Designing a Helical Binder for the C-Terminal Domain of a Plasmid Replication Protein

The target is the C-terminal domain-containing protein of plasmid replication protein C, from Hyphomicrobiales; the sequence used may be only one domain of it. The binder is a small protein of 65 residues that presents two helices, helix 1 and helix 2, to the target. Every structure described here was computed, and every effect rests on how a structure prediction model scored the interface; nothing was measured.

Target sequence: MLQACPQITDYGPGGRIDNWRDLMAAAVVVRTMLGVSSSAYEEACMAMGWENAATVIACILERGGHINSAGGYLRDLTRRTERGEFAVGPMLMALARGSVPGSRLVG

Starting binder sequence: MTEKELDKLAEKLAVRVIKKRSRLWGEAIKSGASEEEIEYTRQRYIDALNLYSKFLKRVREEANN

Structure prediction before any mutation:
Amino acid sequence: MLQACPQITDYGPGGRIDNWRDLMAAAVVVRTMLGVSSSAYEEACMAMGWENAATVIACILERGGHINSAGGYLRDLTRRTERGEFAVGPMLMALARGSVPGSRLVG
Amino acid sequence: MTEKELDKLAEKLAVRVIKKRSRLWGEAIKSGASEEEIEYTRQRYIDALNLYSKFLKRVREEANN
């Protein structure tokens, strides 16, 4: 998971992410930097669970400027989840497959 | 934690990440790392600057309300 989304690691407690609690703490900070409202994030957590919502924030951060509105995107994923039309696993696999090794810490 | 407190923490972390990545990029250059590693560390630094810029624009917009 973090191999596909390495950028969020530096935003973890102490500059690292060692467990799900660290990832969730980093995701709260990062979602506010991305302009995702607390309500949008809470709705995502209710729909897909805290761990999956934090993972989605990590993926949005990794995608960077390709996402016009992070809050709108997250609300869309939330609605898809409620309809059973989204899962975080395939998103992570797509990022891992699409990543160029030269854009990562491990080259 | 309130949204205002979260914004304070977010700014602290954003600045910390920018400083860390600037140092890592400089260290890659000084150590004679591969061209690929130097470019990677440079890009990570630019990414941190861009995220901080996004954050500042949002905070500035909220202050005008």
């Amino acid at each position: 998971m973090l191999q596909a989304c390495p950028q969020i690691t530096d935003y973890g407690p102490g500059g690292r992410i060692d467990n799900w609690r660290d990832l969730m703490a980093a995701a709260v900070v990062v979602r506010t930097m991305l302009g995702v409202s607390s309500s949008a994030y809470e709705e995502a957590c209710m729909a897909m669970g805290w761990e999956n919502a934090a993972t989605v924030i990590a993926c949005i951060l990794e995608r960077g400027g390709h996402i016009n509105s992070a809050g709108g995107y997250l609300r869309d994923l939330t609605r898809r989840t409620e309809r059973g039309e989204f899962a975080v696993g395939p998103m992570l696999m797509a990022l891992a497959r699409g990543s160029v090794p030269g854009s990562r810490l491990v080259g | 934690m309130t949204e205002k407190e979260l914004d304070k923490l977010a700014e602290k972390l954003a600045v910390r990440v920018i400083k860390k990545r600037s140092r890592l990029w400089g260290e890659a250059i000084k150590s004679g790392a591969s061209e690929e590693e130097i470019e990677y560390t440079r890009q990570r630094y630019i990414d941190a600057l861009n995220l901080y810029s996004k954050f500042l624009k949002r905070v500035r917009e909220e202050a005008n309300n």

The site on the target is mixed in character. One part is polar, with Q7, D10 and Y11 on a helix beside a loop containing G12, P13 and G15. The other is largely greasy, with V28, V29, M33 and L34 on a helix, L61 on another, and T32 and G35 adding polar groups and exposed backbone. In the starting model, binder helix 1 ran across both parts. L6, L9 and L13 met the valines, A10 and A14 met M33, and R16, K20 and R21 reached the region around D10. Helix 2 placed L51 and F55 against the greasy part, R58 at T32, and R44 and D47 near Q7. This starting binder was the first working design, and each edit below was made on the working design of the moment.

1. The first edit was L13→Y, on helix 1 of the binder. L13 touched only V29 of the target. Under L13→Y, the predicted affinity of this binder moved upward, and the edit was carried forward. In the model, Y13 kept V29 and added Y11 and P13, while R16 gained a hydrogen bond to the backbone of P13. A14 lost its contact with M33. The likely reason is that a large aromatic ring covers more of this surface than leucine does.

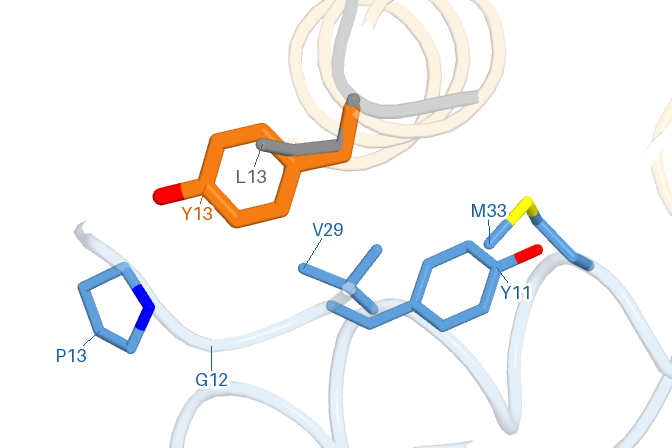
Binder edit L13→Y beside target residues Y11, P13 and V29, with the old side chain in gray, the new one in orange and the target's residues in blue. Dashes in these pictures mark polar contacts in a single prediction; the text goes by what most predictions agree on, which may be fewer bonds.

2. The next design combined Y13→L with R44→K. Y13 touched Y11, P13 and V29 of the target, and R44, on helix 2, lay against Q7. Predicted affinity for the target after the pair was reduced, so the working design kept Y13 and R44. L13 was back to V29 alone, and K44 made only slight contact with D10. The loss of aromatic surface at position 13 probably contributed, in keeping with the first design, but the share due to lysine at 44 cannot be separated.

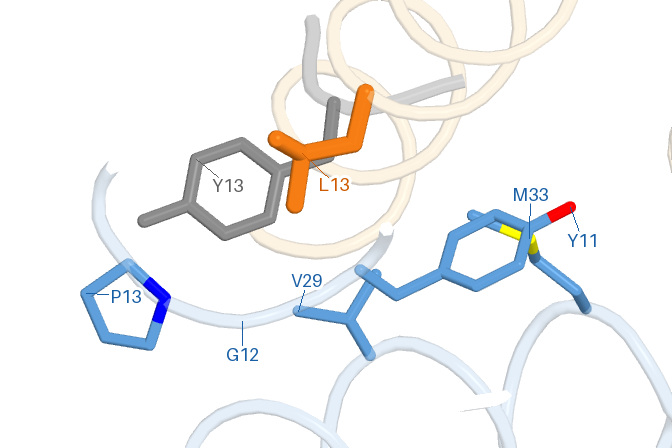
Binder edit Y13→L beside target residues Y11, P13 and V29.

3. Two helix 1 positions changed together in L6→I and A14→Q. L6 rested on V28, V29 and T32 of the target, while A14 made only slight contact with Y11 and M33. The affinity of the double variant was estimated to be higher than that of the working design, and both edits were carried forward. I6 now touched T32 alone, so its own contacts shrank. Q14 lay against Y11 and M33 and formed a hydrogen bond with Y11. A longer, polar side chain at position 14 may account for the gain, but the two edits were not tested apart.

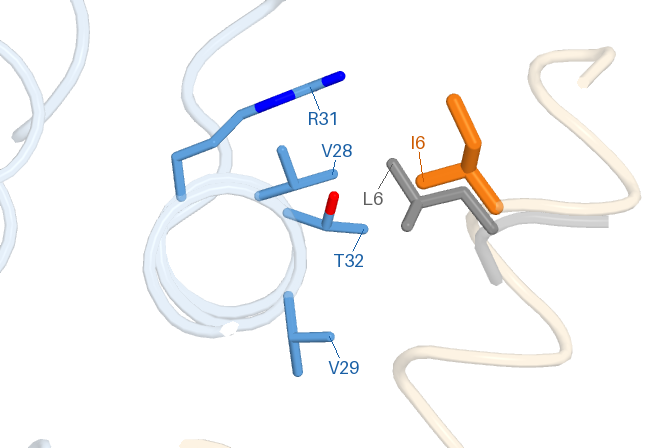
Binder edit L6→I beside target residues V28, V29 and T32.

4. D7→E and R16→N followed, again both on helix 1. D7 had only a marginal contact with T32 of the target, whereas the R16 side chain formed hydrogen bonds to the backbone of D10 and G12. Predicted binding after the two edits was better than that of the working design, and both were carried forward. E7 touched T32 as lightly as D7 had, and N16 made no lasting contact at all. Elsewhere, A10 met M33 and R21 gained a hydrogen bond to Q7. The direct contacts do not explain the gain, since hydrogen bonds were lost at position 16.

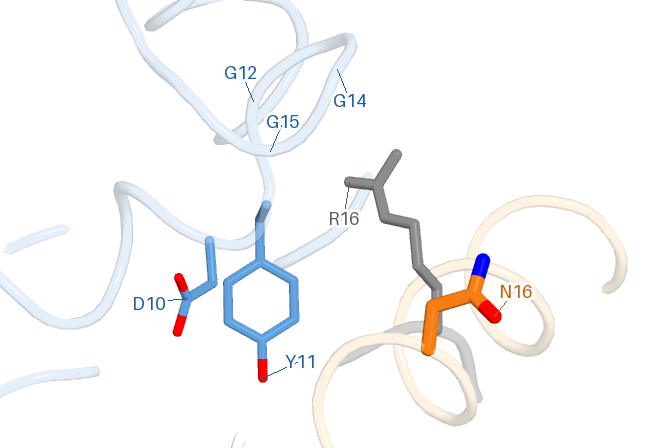
Binder edit R16→N beside target residues D10 and G12.

5. The edit L51→N fell on helix 2, where L51 was set against M33 and L34 of the target. The interface score for L51→N was likely much worse than that of the working design, and leucine was kept. N51 still touched M33 but not L34. On helix 1, A10 lost V29 and M33, and Q14 lost its hydrogen bond to Y11. The probable reason is that a polar amide is a poor substitute for a greasy side chain against methionine and leucine.

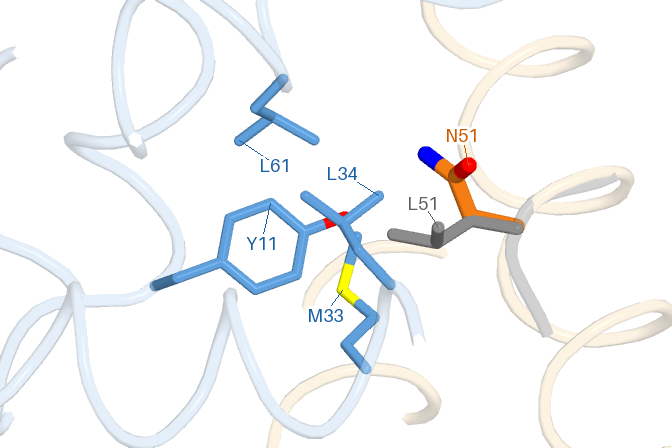
Binder edit L51→N beside target residues M33 and L34.

6. D47→Y also changed helix 2, at a position where aspartate only grazed Q7 of the target. Applied to this binder, D47→Y was predicted to be neutral for binding, and it was not carried forward. Y47 did find a good deal to touch: Q7, L61, G64 and G107, with a hydrogen bond to the backbone of L61. Meanwhile A10 lost M33, L51 lost L34, and R44 exchanged Q7 for a salt bridge with D10. The new contacts of the larger side chain may have been offset by those losses.

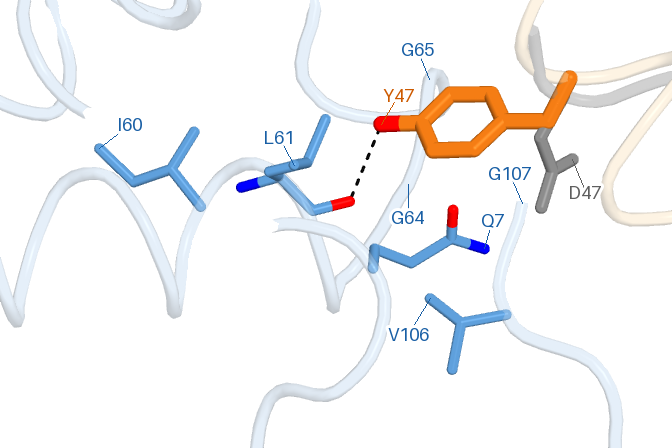
Binder edit D47→Y beside target residues Q7, L61, G64 and G107.

7. The next design paired N16→R with E62→S, the latter near the end of the binder's helix 2. Neither N16 nor the binder's E62 had a lasting contact with the target. Under this pair, the predicted affinity of the binder did not move, and the working design stood. R16 again formed hydrogen bonds to the backbone of D10 and G12, while S62 touched nothing steadily. R21 lost its hydrogen bond to Q7. That loss may have offset the bonds regained by R16, though the contacts do not settle it.

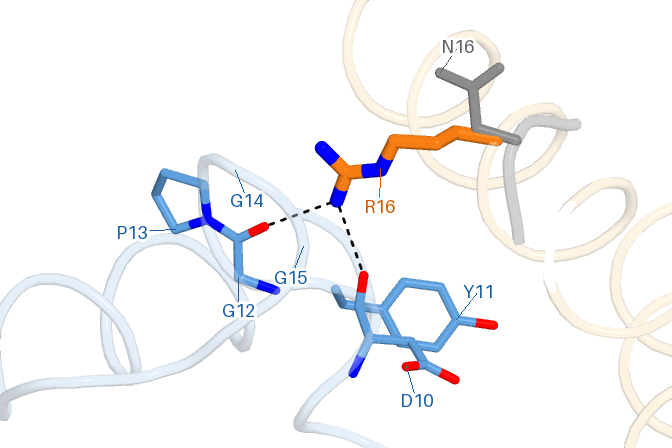
Binder edit N16→R beside target residues D10 and G12.

8. E11→L and R21→N were made together on helix 1. E11 only brushed M33 of the target. R21 was much more engaged, with hydrogen bonds to Q7 and to its backbone and a salt bridge with D10. Predicted affinity for the target after the pair was greatly reduced, and neither edit was kept. L11 touched M33 as faintly as before, while N21 made no steady contact. Asparagine is shorter and uncharged, so it cannot replace the salt bridge, which is the likelier source of the loss, although E11→L was changed too.

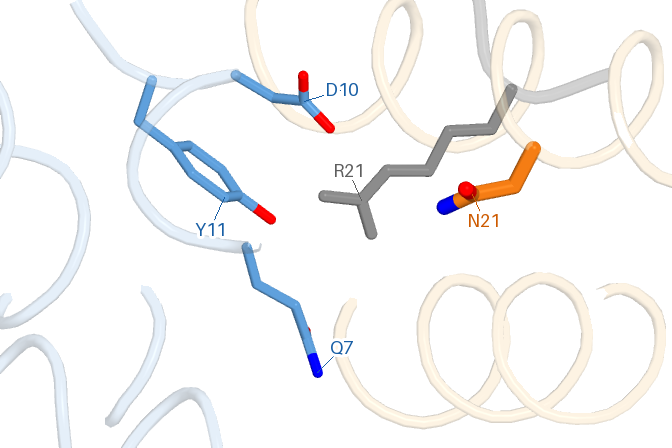
Binder edit R21→N beside target residues Q7 and D10.

9. F55→I was a single edit on helix 2, where F55 lay against M33 of the target. The affinity of the F55→I variant was estimated to be far lower than that of the working design, so phenylalanine stayed. The model could not place I55 with confidence, which leaves its contacts unknown. A reasonable inference is that isoleucine, smaller and without an aromatic ring, fills the space beside M33 less well.

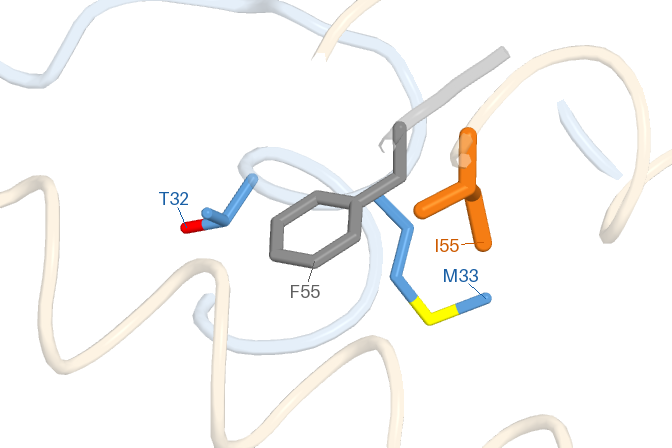
Binder edit F55→I beside target residues T32 and M33.

10. N16→R and R21→N came next as a pair on helix 1. N16 made no steady contact, while R21 held Q7 and D10 of the target as described above. Predicted binding after the two edits was far worse than that of the working design, which was left unchanged. R16 regained its hydrogen bonds to the backbone of D10 and G12, and R44 formed a salt bridge with D10, but N21 hardly met D10. A10 also lost V29, T32 and M33. Arginine at 16 apparently could not stand in for the charge lost at 21.

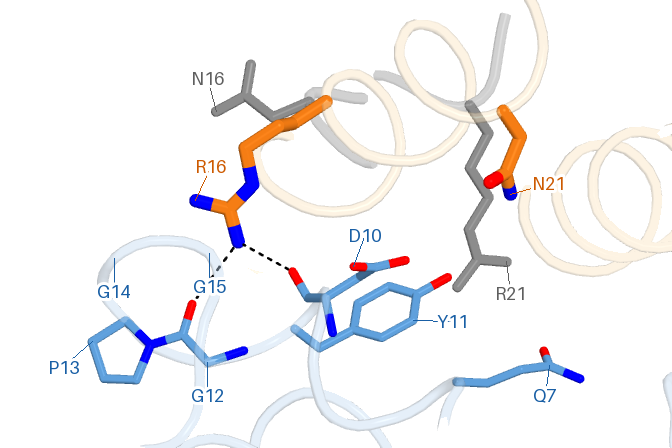
Binder edits N16→R and R21→N beside target residues Q7, D10 and G12.

11. A48→V added bulk on helix 2, at a position with no steady contact to the target. The interface score for A48→V was likely much worse than that of the working design, and alanine was retained. V48 made only a glancing contact with Y11. The larger changes were on helix 1, where A10 lost V29 and M33, Q14 lost its hydrogen bond to Y11, and I6 and L9 moved onto V28 and V29. The extra size of valine may have disturbed how the helices sit on the target.

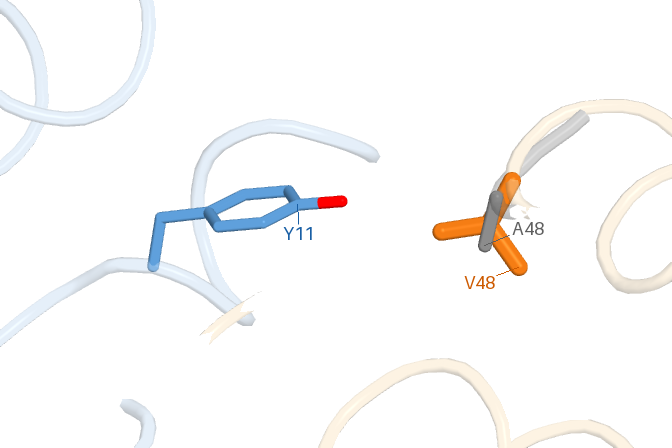
Binder edit A48→V beside target residue Y11.

12. R21→N and A48→V were then combined. R21 again supplied the hydrogen bonds to Q7 and the salt bridge with D10 of the target, and A48 had no steady contact. Applied to this binder, the pair was predicted to be strongly detrimental to binding, and it was dropped. Neither N21 nor V48 held a steady contact, and A10 lost all three of its partners, V29, T32 and M33. Loss of charge at 21 and added bulk at 48 could each have contributed; A48→V had already scored poorly alone.

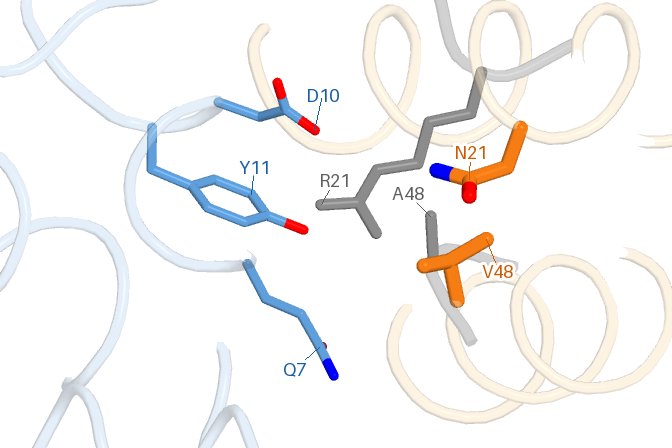
Binder edits R21→N and A48→V beside target residues Q7, D10 and Y11.

13. Y40→F and R58→E both lay on helix 2. Y40 had a slight contact with P6 of the target. R58 formed a hydrogen bond to the backbone of M33 and rested against G35. Under this pair, the predicted affinity of the binder moved sharply downward, and the working design was unchanged. F40 had no steady contact, and E58 only skimmed G35. The reversal of charge at 58, with the loss of its hydrogen bond, is the more probable cause, but Y40→F was not tested alone.

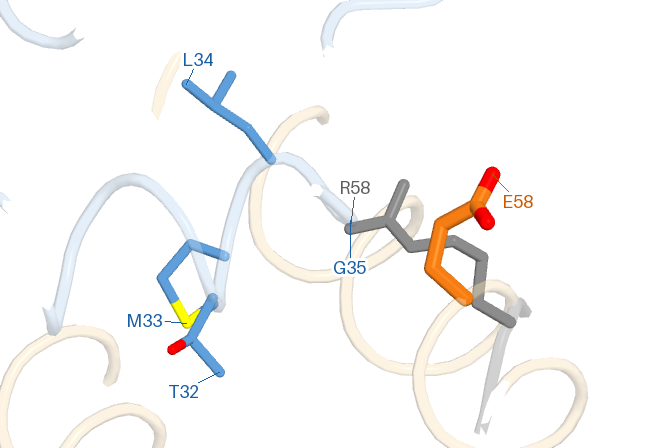
Binder edit R58→E beside target residues M33 and G35.

14. R58→K changed the same position by itself, keeping the positive charge. The arginine it replaced bonded to the backbone of M33 and lay against G35 of the target. Predicted affinity after R58→K was reduced, though not drastically, and arginine was kept. K58 still lay against G35 and formed a hydrogen bond to its backbone, but it lost the bond to M33. Lysine seems to be a partial substitute, perhaps because it shares the charge but not the larger polar group of arginine.

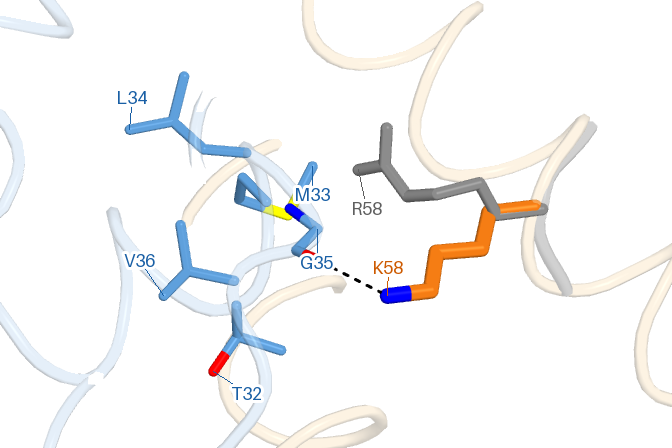
Binder edit R58→K beside target residues M33 and G35.

15. R58→T tested a short, uncharged side chain in place of the same arginine, with its bond to the backbone of M33 and its contact with G35 of the target. The affinity of the R58→T variant was estimated to be far lower than that of the working design, and it was set aside. T58 scarcely reached G35 and had no hydrogen bond, and R21 lost its bond to Q7. F55 gained T32. Threonine is probably too small to replace what arginine did here.

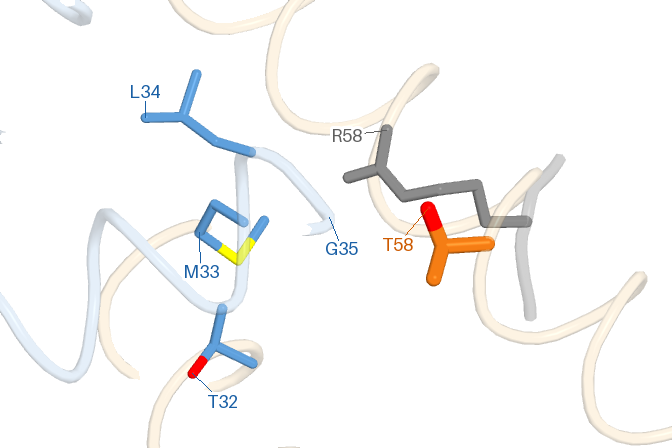
Binder edit R58→T beside target residues M33 and G35.

16. I6→V and A10→L altered two helix 1 positions facing the greasy part of the site. I6 touched T32 of the target, and A10 touched V29, T32 and M33. Predicted binding after the two edits was far worse than that of the working design, which kept I6 and A10. Neither new side chain could be placed with confidence, so the contacts do not show what failed. Leucine may be too large where alanine sat close to three residues, but the effects of the two edits cannot be divided.

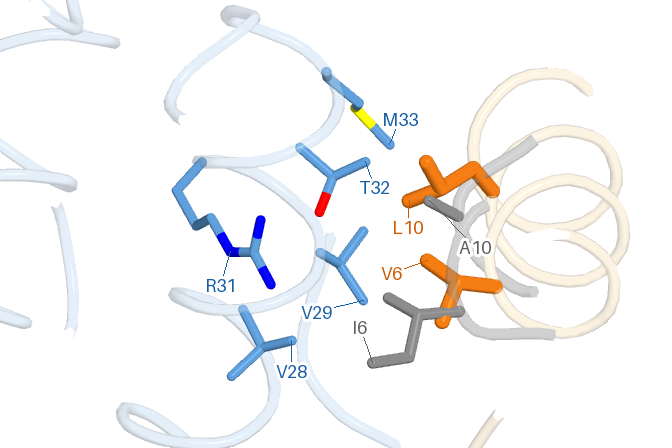
Binder edits I6→V and A10→L beside target residues V29, T32 and M33.

17. R44→Y replaced a charged side chain on helix 2 with an aromatic one. R44 lay against Q7 of the target. The interface score for R44→Y was likely much worse than that of the working design, and arginine was kept. Y44 still met Q7, and Y40 gained S103, so the listed contacts do not account for the drop. Loss of positive charge near the acidic D10 is one possible reason.

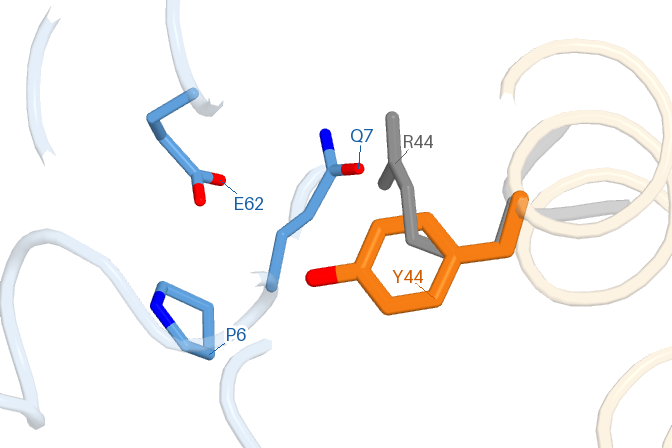
Binder edit R44→Y beside target residues P6, Q7 and E62.

The best design overall was therefore the one reached in the fourth paragraph. It differs from the starting binder by L6→I, D7→E, L13→Y, A14→Q and R16→N, and it was predicted to bind far better than the start.

Final binder sequence: MTEKEIEKLAEKYQVNVIKKRSRLWGEAIKSGASEEEIEYTRQRYIDALNLYSKFLKRVREEANN

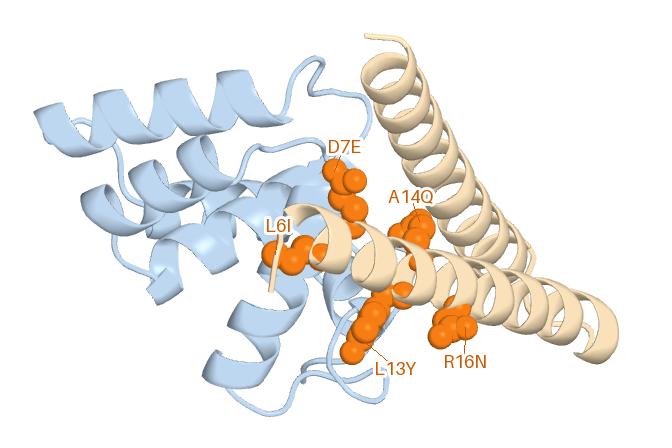
The whole final complex, with the target in pale blue, the binder in pale orange and the side chains that differ from the start as orange spheres.

The predictions favor a binder that meets the two parts of this site with different chemistry. Near Q7 and D10 of the target, they favor positive charge. R21 is the best supported position, since asparagine there was far worse in each of three pairings, though it was never tested alone. Arginine at 44 was clearly preferred to tyrosine, while lysine was tried only alongside another edit. K20 also forms a salt bridge with D10, but it was never varied. Beside Y11 and V29, tyrosine at 13 is favored over leucine.

Against M33 and L34, the predictions favor greasy side chains of the right size: leucine at 51 rather than asparagine, and phenylalanine at 55 rather than isoleucine. Alanine at 48 should stay small. Isoleucine at 6 and alanine at 10 are best kept as a pair until each is tested separately. At the edge of the site, position 58 calls for arginine; lysine was a weaker replacement, threonine a far poorer one, and glutamate did badly in a pair.

Some positions look tolerant or unresolved. Tyrosine at 47 gained contacts without a predicted benefit, and arginine at 16 restored hydrogen bonds without one in a paired edit. Glutamine at 14 and glutamate at 7 belong to successful pairs, so their own value is uncertain. What to avoid is clearer: losing the positive charges near D10, putting polar groups against M33 and L34, and adding bulk at 48. A longer list of contacts was not, by itself, a sign of a better predicted binder.